Researcher: The target is a DUF190 domain-containing protein: MSTTNHDAESADATEPLLTTRSKKVRFYIPIEKDGAKEIVETVITRLARHFGGATRLPAKGAYVMNDGELVLEEVAVVDCFGVDGGLDELSQIACEIKAGLDEESVAFEITDVATAFA

The starting design is a 94-residue minibinder: MKVTVELEKLEDGKFKANITVTDDDGTVTNHSFTASADNLDEMLDKIDETEEFSEEQKENAKEAAKIAHYVGKKMAENDDDGKPFKAWIIMSFN

Modelled complex:
């Protein structure tokens, strides 16, 4: 029985300790600009349809602009587990965020997590 | 261990990569270089060449770089006008 079917195919980077490894993504989406709520809803919907679920959390962020100015803003954090093998979908989502918000940059985090079944 | 890969797409078809490794004890190690956007192997080789990273740090940095490179290429393809952009990919290895 293999619990790592979304890791690199046939590549055995997973240790033989019977641990389950999977990837979690976290997107950081500024929500104060016009149209941001629609972008957040699109991201949640795409993640849920492709990977089976998504969680949205409110947050506040602080960013230093290219000119050095500190900006404080509201941010939506969108999490999704089980994104192994989904880099094409994640990349398209990142592109949508950047284009939809006309941002100079996009940030997301991928965490290699040990998954426990309860 | 956490690895942050900052990719900046440059106008000359290259990525400027800034890789930061934060160990569990909080030690921060950094390595920066430029590599062709079309050549993942060049990026991986430059990670392997540094003496600043331990063997474990190199392996984790290469895993993060593969993801960052894929994302950066897709963003460059969709951005279509050659404008610079940055992407941050953060991986936590537990």
């Amino acid at each position: 029985m293999s619990t790592t079917n979304h890791d690199a195919e046939s590549a055995d980077a997973t240790e033989p300790l019977l641990t389950t490894r999977s990837k979690k993504v976290r997107f950081y989406i500024p929500i104060e600009k016009d149209g941001a709520k629609e972008i957040v809803e699109t991201v949640i919907t795409r993640l849920a349809r492709h990977f089976g679920g998504a969680t949205r959390l409110p947050a506040k962020g602080a960013y230093v602009m290219n000119d050095g100015e500190l900006v404080l803003e509201e941010v939506a954090v969108v999490d999704c587990f089980g994104v192994d093998g989904g880099l094409d979908e994640l990349s398209q989502i990142a592109c949508e965020i950047k284009a939809g918000l006309d941002e100079e940059s996009v940030a997301f985090e991928i965490t290699d997590v040990a998954t426990a079944f309860a | 261990m956490k690895v942050t890969v900052e990719l900046e797409k440059l106008e000359d078809g290259k990525f400027k990569a800034n890789i930061t490794v934060t160990d569990d004890d909080g030690t921060v190690t950094n390595h920066s270089f430029t590599a062709s956007a079309d050549n993942l192997d060049e990026m991986l080789d430059k990670i392997d060449e540094t003496e600043e990273f331990s063997e474990e740090q190199k392996e984790n940095a290469k895993e993060a770089a593969k993801i960052a490179h894929y994302v950066g290429k897709k963003m460059a393809e969709n951005d279509d006008d050659g404008k610079p952009f940055k992407a941050w990919i953060i991986m936590s290895f537990n």

How does it sit on the target?

Modeller: It has no reliable placement. All structures and binding changes here are computed, not measured, and reflect how a prediction rates each variant's interface.

Researcher: The first candidate changes binder Tyr70 to His in the second helix and Ser92 to Thr in the fourth strand, neither with dependable contacts so far. Is predicted binding up, down or flat?

Modeller: Up, and both enter the baseline. His70 rests against target Leu87, while Thr92 touches target Thr111 and makes backbone hydrogen bonds with Ile110 and Asp112. Helix meets helix and strand pairs with strand, though neither substitution can be credited alone.

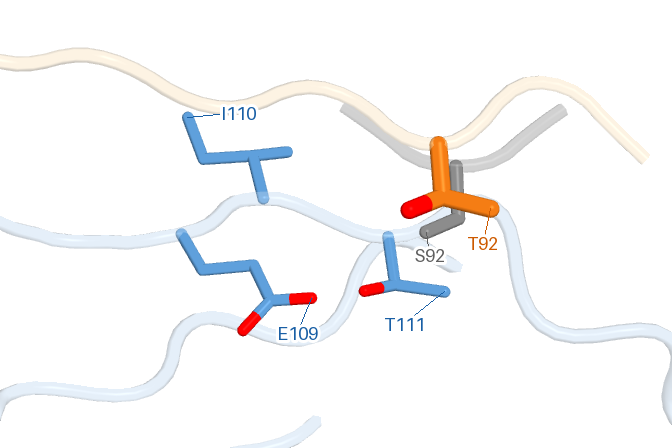
Binder Ser92 to Thr, with the old side chain gray, the new one orange, and target Glu109, Ile110 and Thr111 blue. Each close-up shows one of several predicted models, with close polar atoms joined by dashes; the text goes by what most predictions agree on, which may be fewer bonds.

Researcher: Binder Ala87, in that strand, only grazes target Val106. How does Ala87 to Leu rate for predicted affinity?

Modeller: Positive, most likely, and it is kept. Leucine packs against target Val106 and Phe108, probably filling hydrophobic space that alanine leaves open. Binder Met75 and Asn78 also gain contact with target Ala94 and Cys95, respectively.

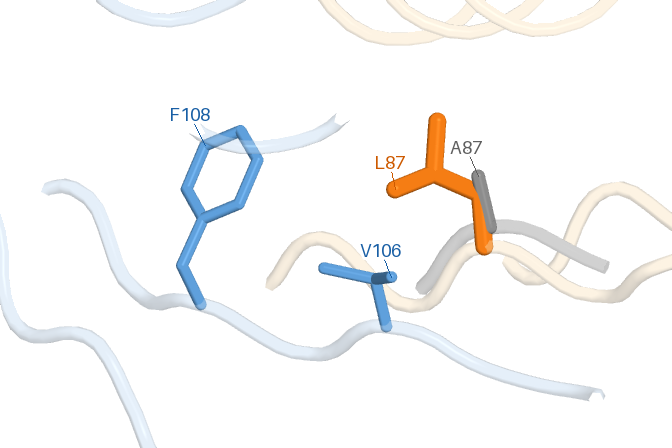
Binder Ala87 to Leu beside target Val106 and Phe108.

Researcher: Binder Asp80 is in a loop with no lasting target contact. Is Asp80 to Lys predicted to bind tighter or looser than the baseline?

Modeller: Neither, so aspartate stays. Lysine finds no partner either, which may be why reversing the charge matters little. Binder Ile67 loses contact with target Leu87, at no evident cost.

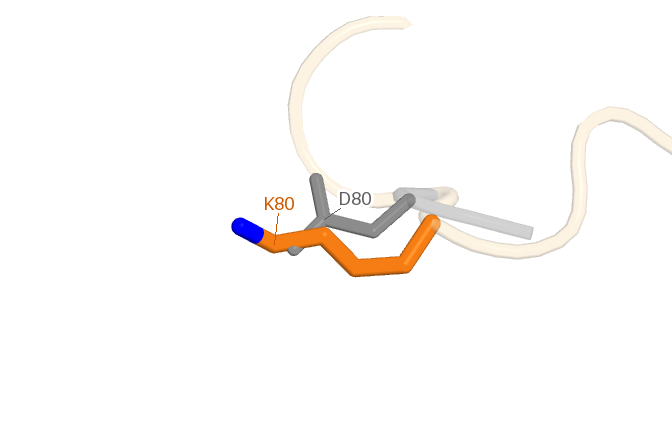
Binder Asp80 to Lys, with no target residue near enough to draw.

Researcher: In the binder helix, Ile67 lies against target Leu87 and Ile110. Is Ile67 to Val a downgrade?

Modeller: No, essentially a lateral move in the prediction, and it is not adopted. The shorter valine only brushes both residues, so some slack seems tolerable here.

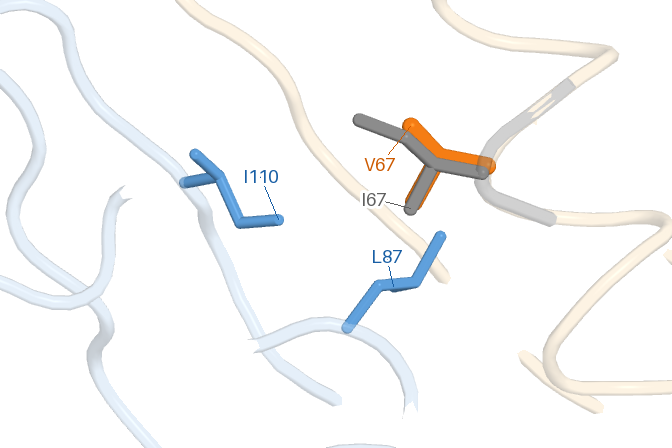
Binder Ile67 to Val near target Leu87 and Ile110.

Researcher: Binder Leu87 packs against target Val106 and Phe108. Leu87 to Phe: good idea or bad?

Modeller: Bad; predicted binding drops, and leucine stays. Phenylalanine merely skims target Val106, while binder Lys86 and Trp88 lose their packing against target Ser105 and Ala107. The ring probably fits poorly and disturbs its neighbours along the strand.

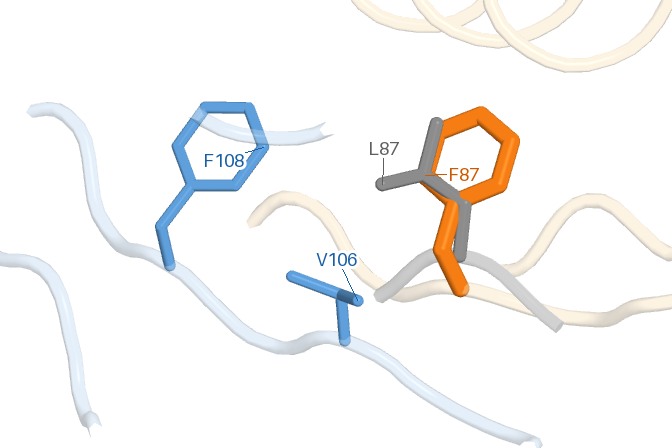
Binder Leu87 to Phe beside target Val106 and Phe108.

Researcher: Binder Lys86 touches target Ser105 and pairs through its backbone with Glu104 and Val106; binder Phe93 hardly reaches target Asp112. Where does binding go with Lys86 to Arg plus Phe93 to Lys?

Modeller: It is predicted to stay flat, so neither is kept. Arg86 retains the backbone bonds but loses target Ser105. Lys93 forms a salt bridge with target Asp112, yet sits near the target's positive Lys23. Binder Ile67 and Met91 also lose hydrophobic contacts, so gains and losses may cancel.

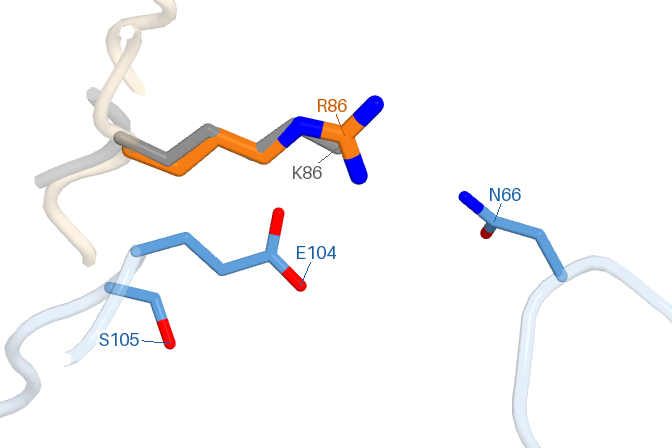
Binder Lys86 to Arg with target Asn66, Glu104 and Ser105.

Researcher: Binder Ile90 touches target Glu109 and makes backbone bonds with Phe108 and Ile110; binder Met91 rests on target Ile110. How would you rate Ile90 to Val with Met91 to Trp?

Modeller: Most likely null for predicted affinity; the baseline stands. Valine keeps the same contacts. Tryptophan spans target Lys23, Ile110 and Asp112, hydrogen bonding to the last, but binder Glu63 loses its salt bridge with target Lys23, possibly offsetting that gain.

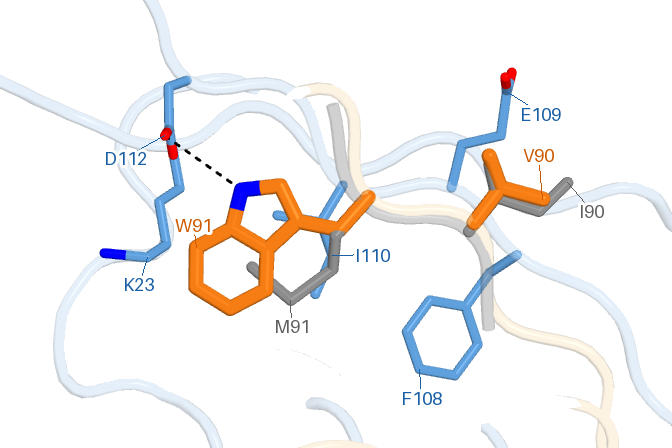
Binder Ile90 to Val and Met91 to Trp among target Lys23, Phe108, Glu109, Ile110 and Asp112.

Researcher: Binder His70 touches target Leu87 and hydrogen bonds to Asp88; binder Lys83, in a loop, has no stable target partner. Tighter or looser with His70 to Lys and Lys83 to Asp?

Modeller: Far looser in the prediction, and both are dropped. Lys70 keeps target Leu87 and forms a salt bridge with Asp88, Asp83 stays unengaged, and binder Met75 loses target Ala94. These contacts hardly explain so large a fall, and either substitution could be responsible.

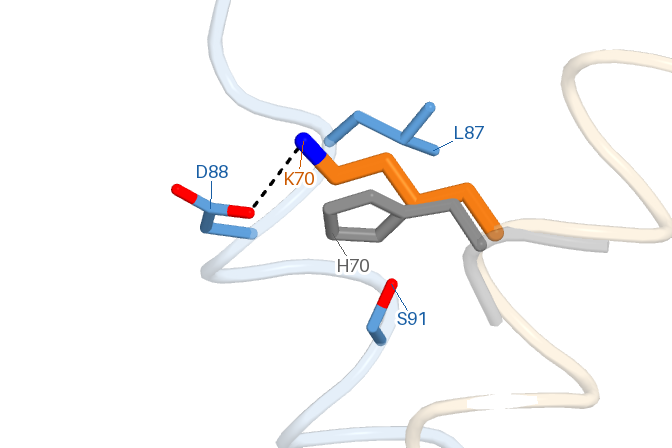
Binder His70 to Lys facing target Leu87, Asp88 and Ser91.

Researcher: Binder Thr92 touches target Thr111 and pairs with Ile110 and Asp112. Should reverting Thr92 to Ser count as a downgrade?

Modeller: No, modelled binding is about the same, and threonine stays. Serine keeps every contact, as expected when the hydrogen bonds use the backbone. This suggests His70 mattered more in the first candidate, although the background has since changed.

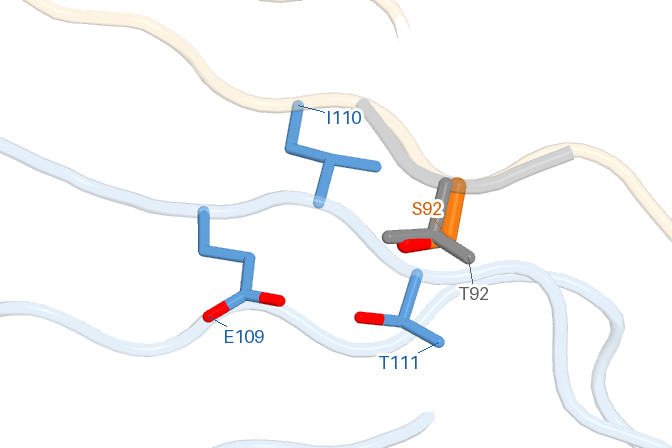
Binder Thr92 to Ser alongside target Glu109, Ile110 and Thr111.

Researcher: Binder Asn78, in the helix, leans on target Cys95. Is Asn78 to Ser a good idea, together with Thr92 to Val at that same paired strand position?

Modeller: Neither good nor bad. Predicted binding holds steady, and the baseline is unchanged. Serine still reaches target Cys95 and valine preserves the pairing and packing, so binder position 92 seems not to need a hydroxyl.

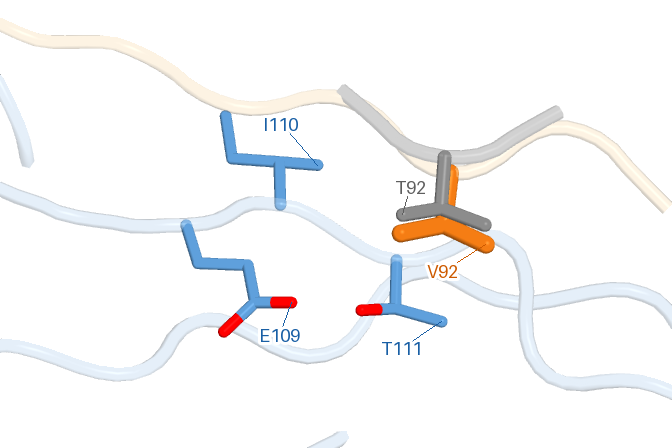
Binder Thr92 to Val alongside target Glu109, Ile110 and Thr111.

Researcher: Binder Val71 sits against Ser91 of the target helix and Phe108 of the target strand. Up, down or flat after Val71 to Leu?

Modeller: Predicted binding goes sharply down, so valine stays. The binder no longer has a reliable placement, leaving no contacts to interpret. Perhaps the space between those target elements is too tight for a longer side chain.

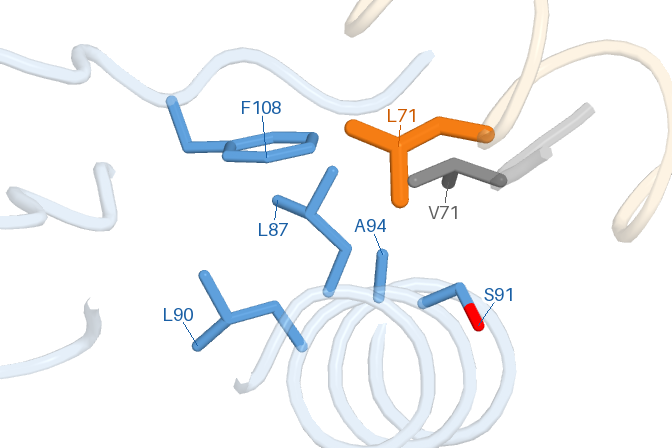
Binder Val71 to Leu amid target Leu87, Leu90, Ser91, Ala94 and Phe108.

Researcher: Rate binder His70 to Met, at the position that touches target Leu87 and hydrogen bonds to Asp88.

Modeller: Most likely negative for predicted affinity, and it is not kept. Methionine maintains the packing but loses the hydrogen bond. Since the lysine candidate also fares poorly despite engaging target Asp88, histidine's shape may matter along with its polarity.

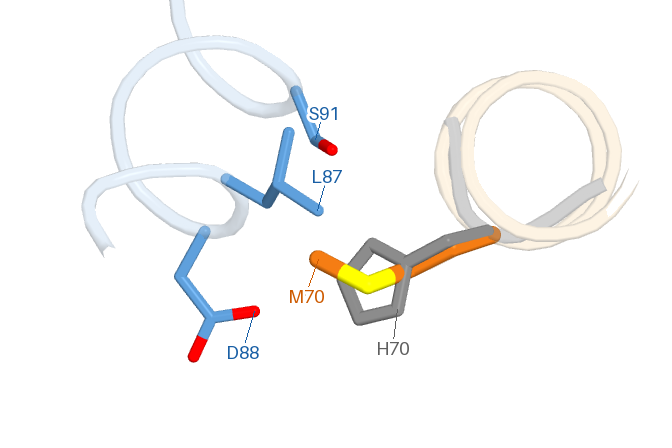
Binder His70 to Met facing target Leu87, Asp88 and Ser91.

Researcher: Binder Ile67 contacts target Leu87 and Ile110, and Phe85, on the binder strand, contacts target Lys98. Does Ile67 to His with Phe85 to Tyr bind tighter or looser?

Modeller: Much looser, as modelled; neither carries forward. Tyrosine keeps target Lys98, but histidine retains only target Leu87. Binder Glu63 loses its salt bridge, and Met75 loses target Ala94. A polar ring in a hydrophobic patch is a plausible cause, though its effect is not isolated.

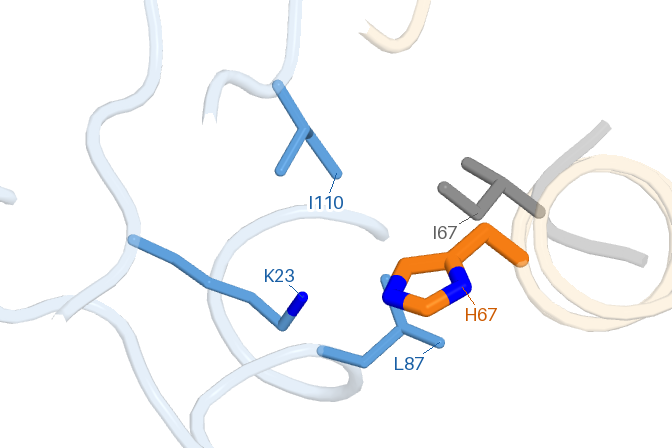
Binder Ile67 to His near target Lys23, Leu87 and Ile110.

Researcher: Glu63, in the binder helix, forms that salt bridge with target Lys23. Is Glu63 to Ile a downgrade when paired with Ile67 to Ala, at the position spanning target Leu87 and Ile110?

Modeller: Yes, a predicted downgrade, so the baseline holds. Ile63 has no lasting partner and Ala67 reaches only target Leu87. Binder Val71 gains that same leucine, while the binder's own Leu87 loses target Val106. Removing a charge pair and hydrophobic bulk may both contribute.

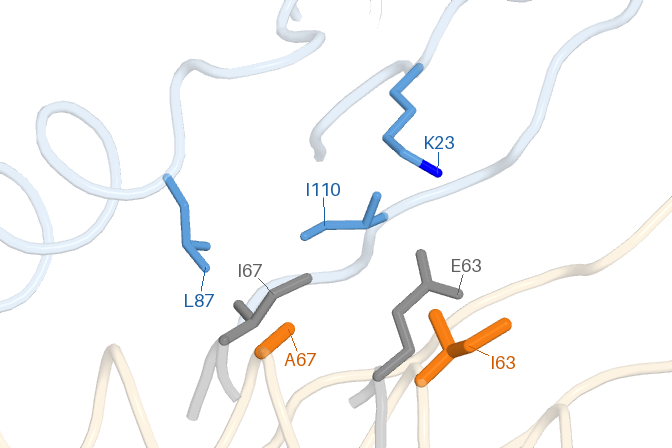
Binder Ile67 to Ala and Glu63 to Ile near target Lys23, Leu87 and Ile110.

Researcher: On the binder strand, Ile89 rests against target Phe108. Ile89 to Leu: good idea or bad?

Modeller: Good; predicted affinity rises, and this becomes the baseline. Leucine reaches target Phe108, Glu109 and Ile110, while binder Ile67 trades target Leu87 for Phe108. Moving the side chain's branch outward apparently lets the same volume cover more of the target strand.

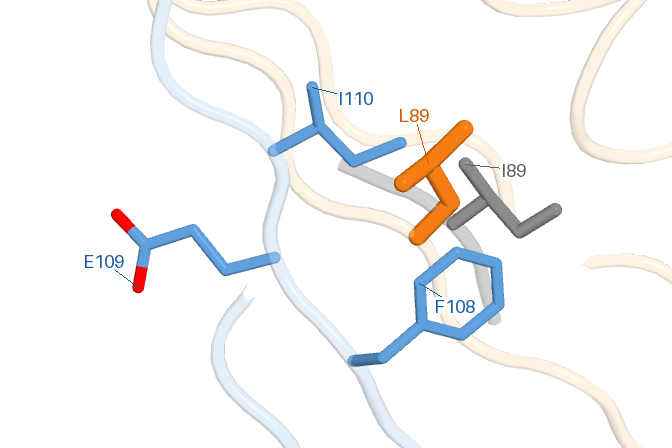
Binder Ile89 to Leu beside target Phe108, Glu109 and Ile110.

Researcher: Binder Lys86 still pairs with target Glu104 and Val106 and touches Ser105. Up, down or flat for Lys86 to Arg alone?

Modeller: Flat in the prediction, so the baseline is unchanged. Arginine makes the same contacts, and one long positive side chain seems to serve as well as the other.

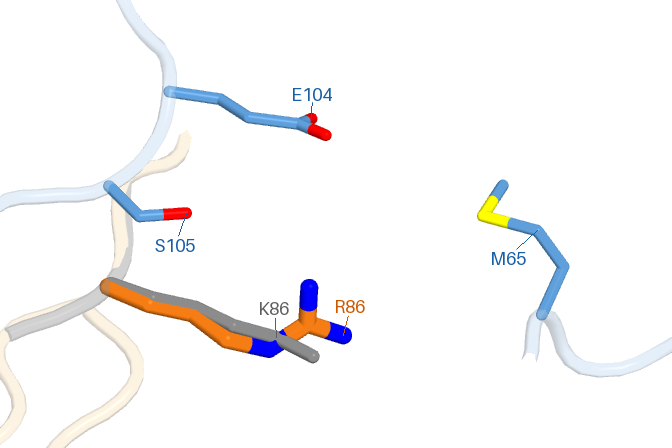
Binder Lys86 to Arg with target Met65, Glu104 and Ser105.

Researcher: How does that same Lys86 to Arg rate together with Ile90 to Met, where the binder touches target Glu109 and pairs with Phe108 and Ile110?

Modeller: Most likely positive for predicted affinity, and both are kept. Their own contacts persist, and binder Trp88 now also packs against target Glu109. Because arginine alone is neutral, methionine appears to make the difference, at least alongside it. Its flexible, unbranched chain may give the tryptophan room to settle.

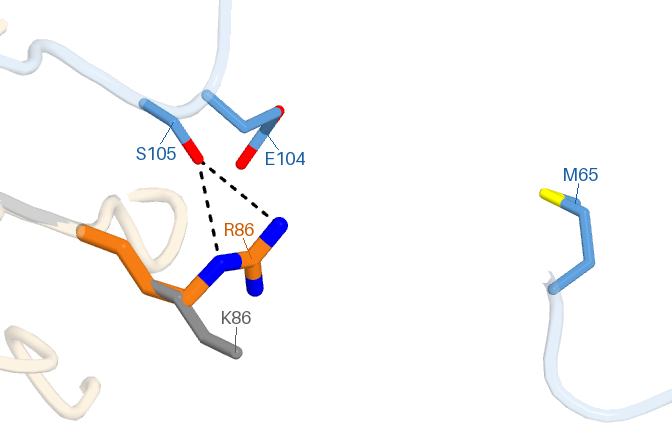
Binder Lys86 to Arg near target Met65, Glu104 and Ser105.

Researcher: Binder Glu63 bridges to target Lys23, and binder Leu89 covers target Phe108 through Ile110. Tighter or looser with Glu63 to Tyr and Leu89 to Pro?

Modeller: Predicted to be far looser, and both are discarded. No dependable placement remains. Proline lacks a backbone amide hydrogen and tends to disrupt strands, while tyrosine removes the negative charge; either or both could be the cause.

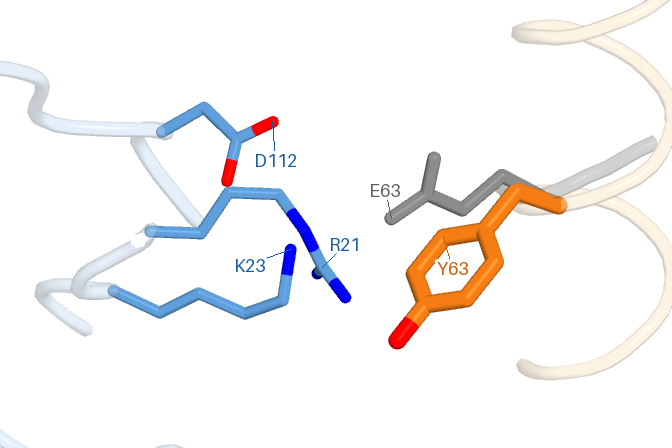
Binder Glu63 to Tyr, laid onto the earlier design's pose, with target Arg21, Lys23 and Asp112.

Researcher: Binder Met90 and Thr92 pair with the target strand and touch its Glu109 and Thr111, respectively. Is Met90 to Lys with Thr92 to Lys a downgrade?

Modeller: Yes, predicted binding weakens, and neither is adopted. Pairing and packing persist, and Lys90 even adds a salt bridge with target Glu109, so the contacts do not explain the decline.

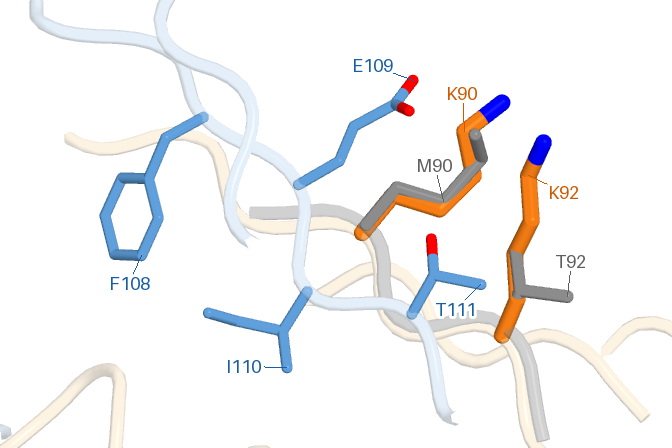
Binder Met90 to Lys and Thr92 to Lys along target Phe108, Glu109, Ile110 and Thr111.

Researcher: Which design is best overall?

Modeller: The one combining Tyr70 to His, Lys86 to Arg, Ala87 to Leu, Ile89 to Leu, Ile90 to Met and Ser92 to Thr. It has a confidently modelled interface and is predicted to bind far better than the start.

Its sequence is: MKVTVELEKLEDGKFKANITVTDDDGTVTNHSFTASADNLDEMLDKIDETEEFSEEQKENAKEAAKIAHHVGKKMAENDDDGKPFRLWLMMTFN

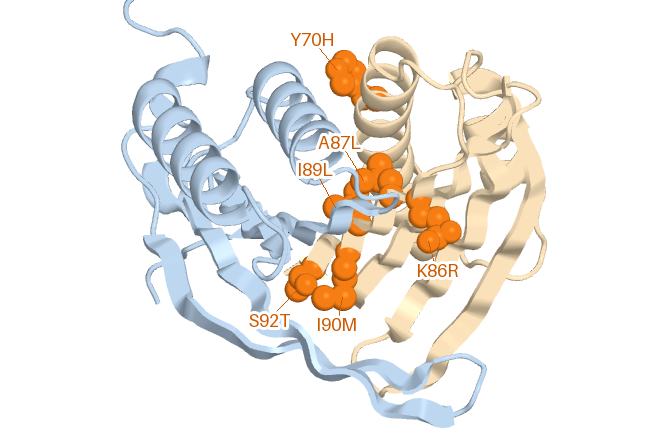
The final complex, with the target pale blue, the binder pale orange and side chains that differ from the start as orange spheres.

Researcher: What does this target want from a binder?

Modeller: The predictions favor a strand that pairs with target Glu104 through Asp112, using the backbone of binder positions 86, 88, 90 and 92. Those side chains have some freedom: lysine or arginine at 86, and serine, threonine or valine at 92, with methionine preferred at 90 beside Trp88. Between them, leucines at binder 87 and 89 cover the target's hydrophobic Val106, Phe108 and Ile110.

They also favor a helix alongside, with isoleucine or valine at binder 67, histidine at 70 for target Leu87 and Asp88, and a compact valine at 71. Binder Met75 adds packing around target Ala94, while binder Glu63 and the loop's Asp79 meet target Lys23 and Lys98.

The predictions disfavor extra bulk as leucine at binder 71 or phenylalanine at 87, and methionine at 70. Less certainly, since they come in pairs, they argue against proline in the strand, histidine or alanine at 67, and replacing Glu63. No candidate whose substitutions add a salt bridge improves predicted binding, so close fit and intact backbone pairing look like the better guides.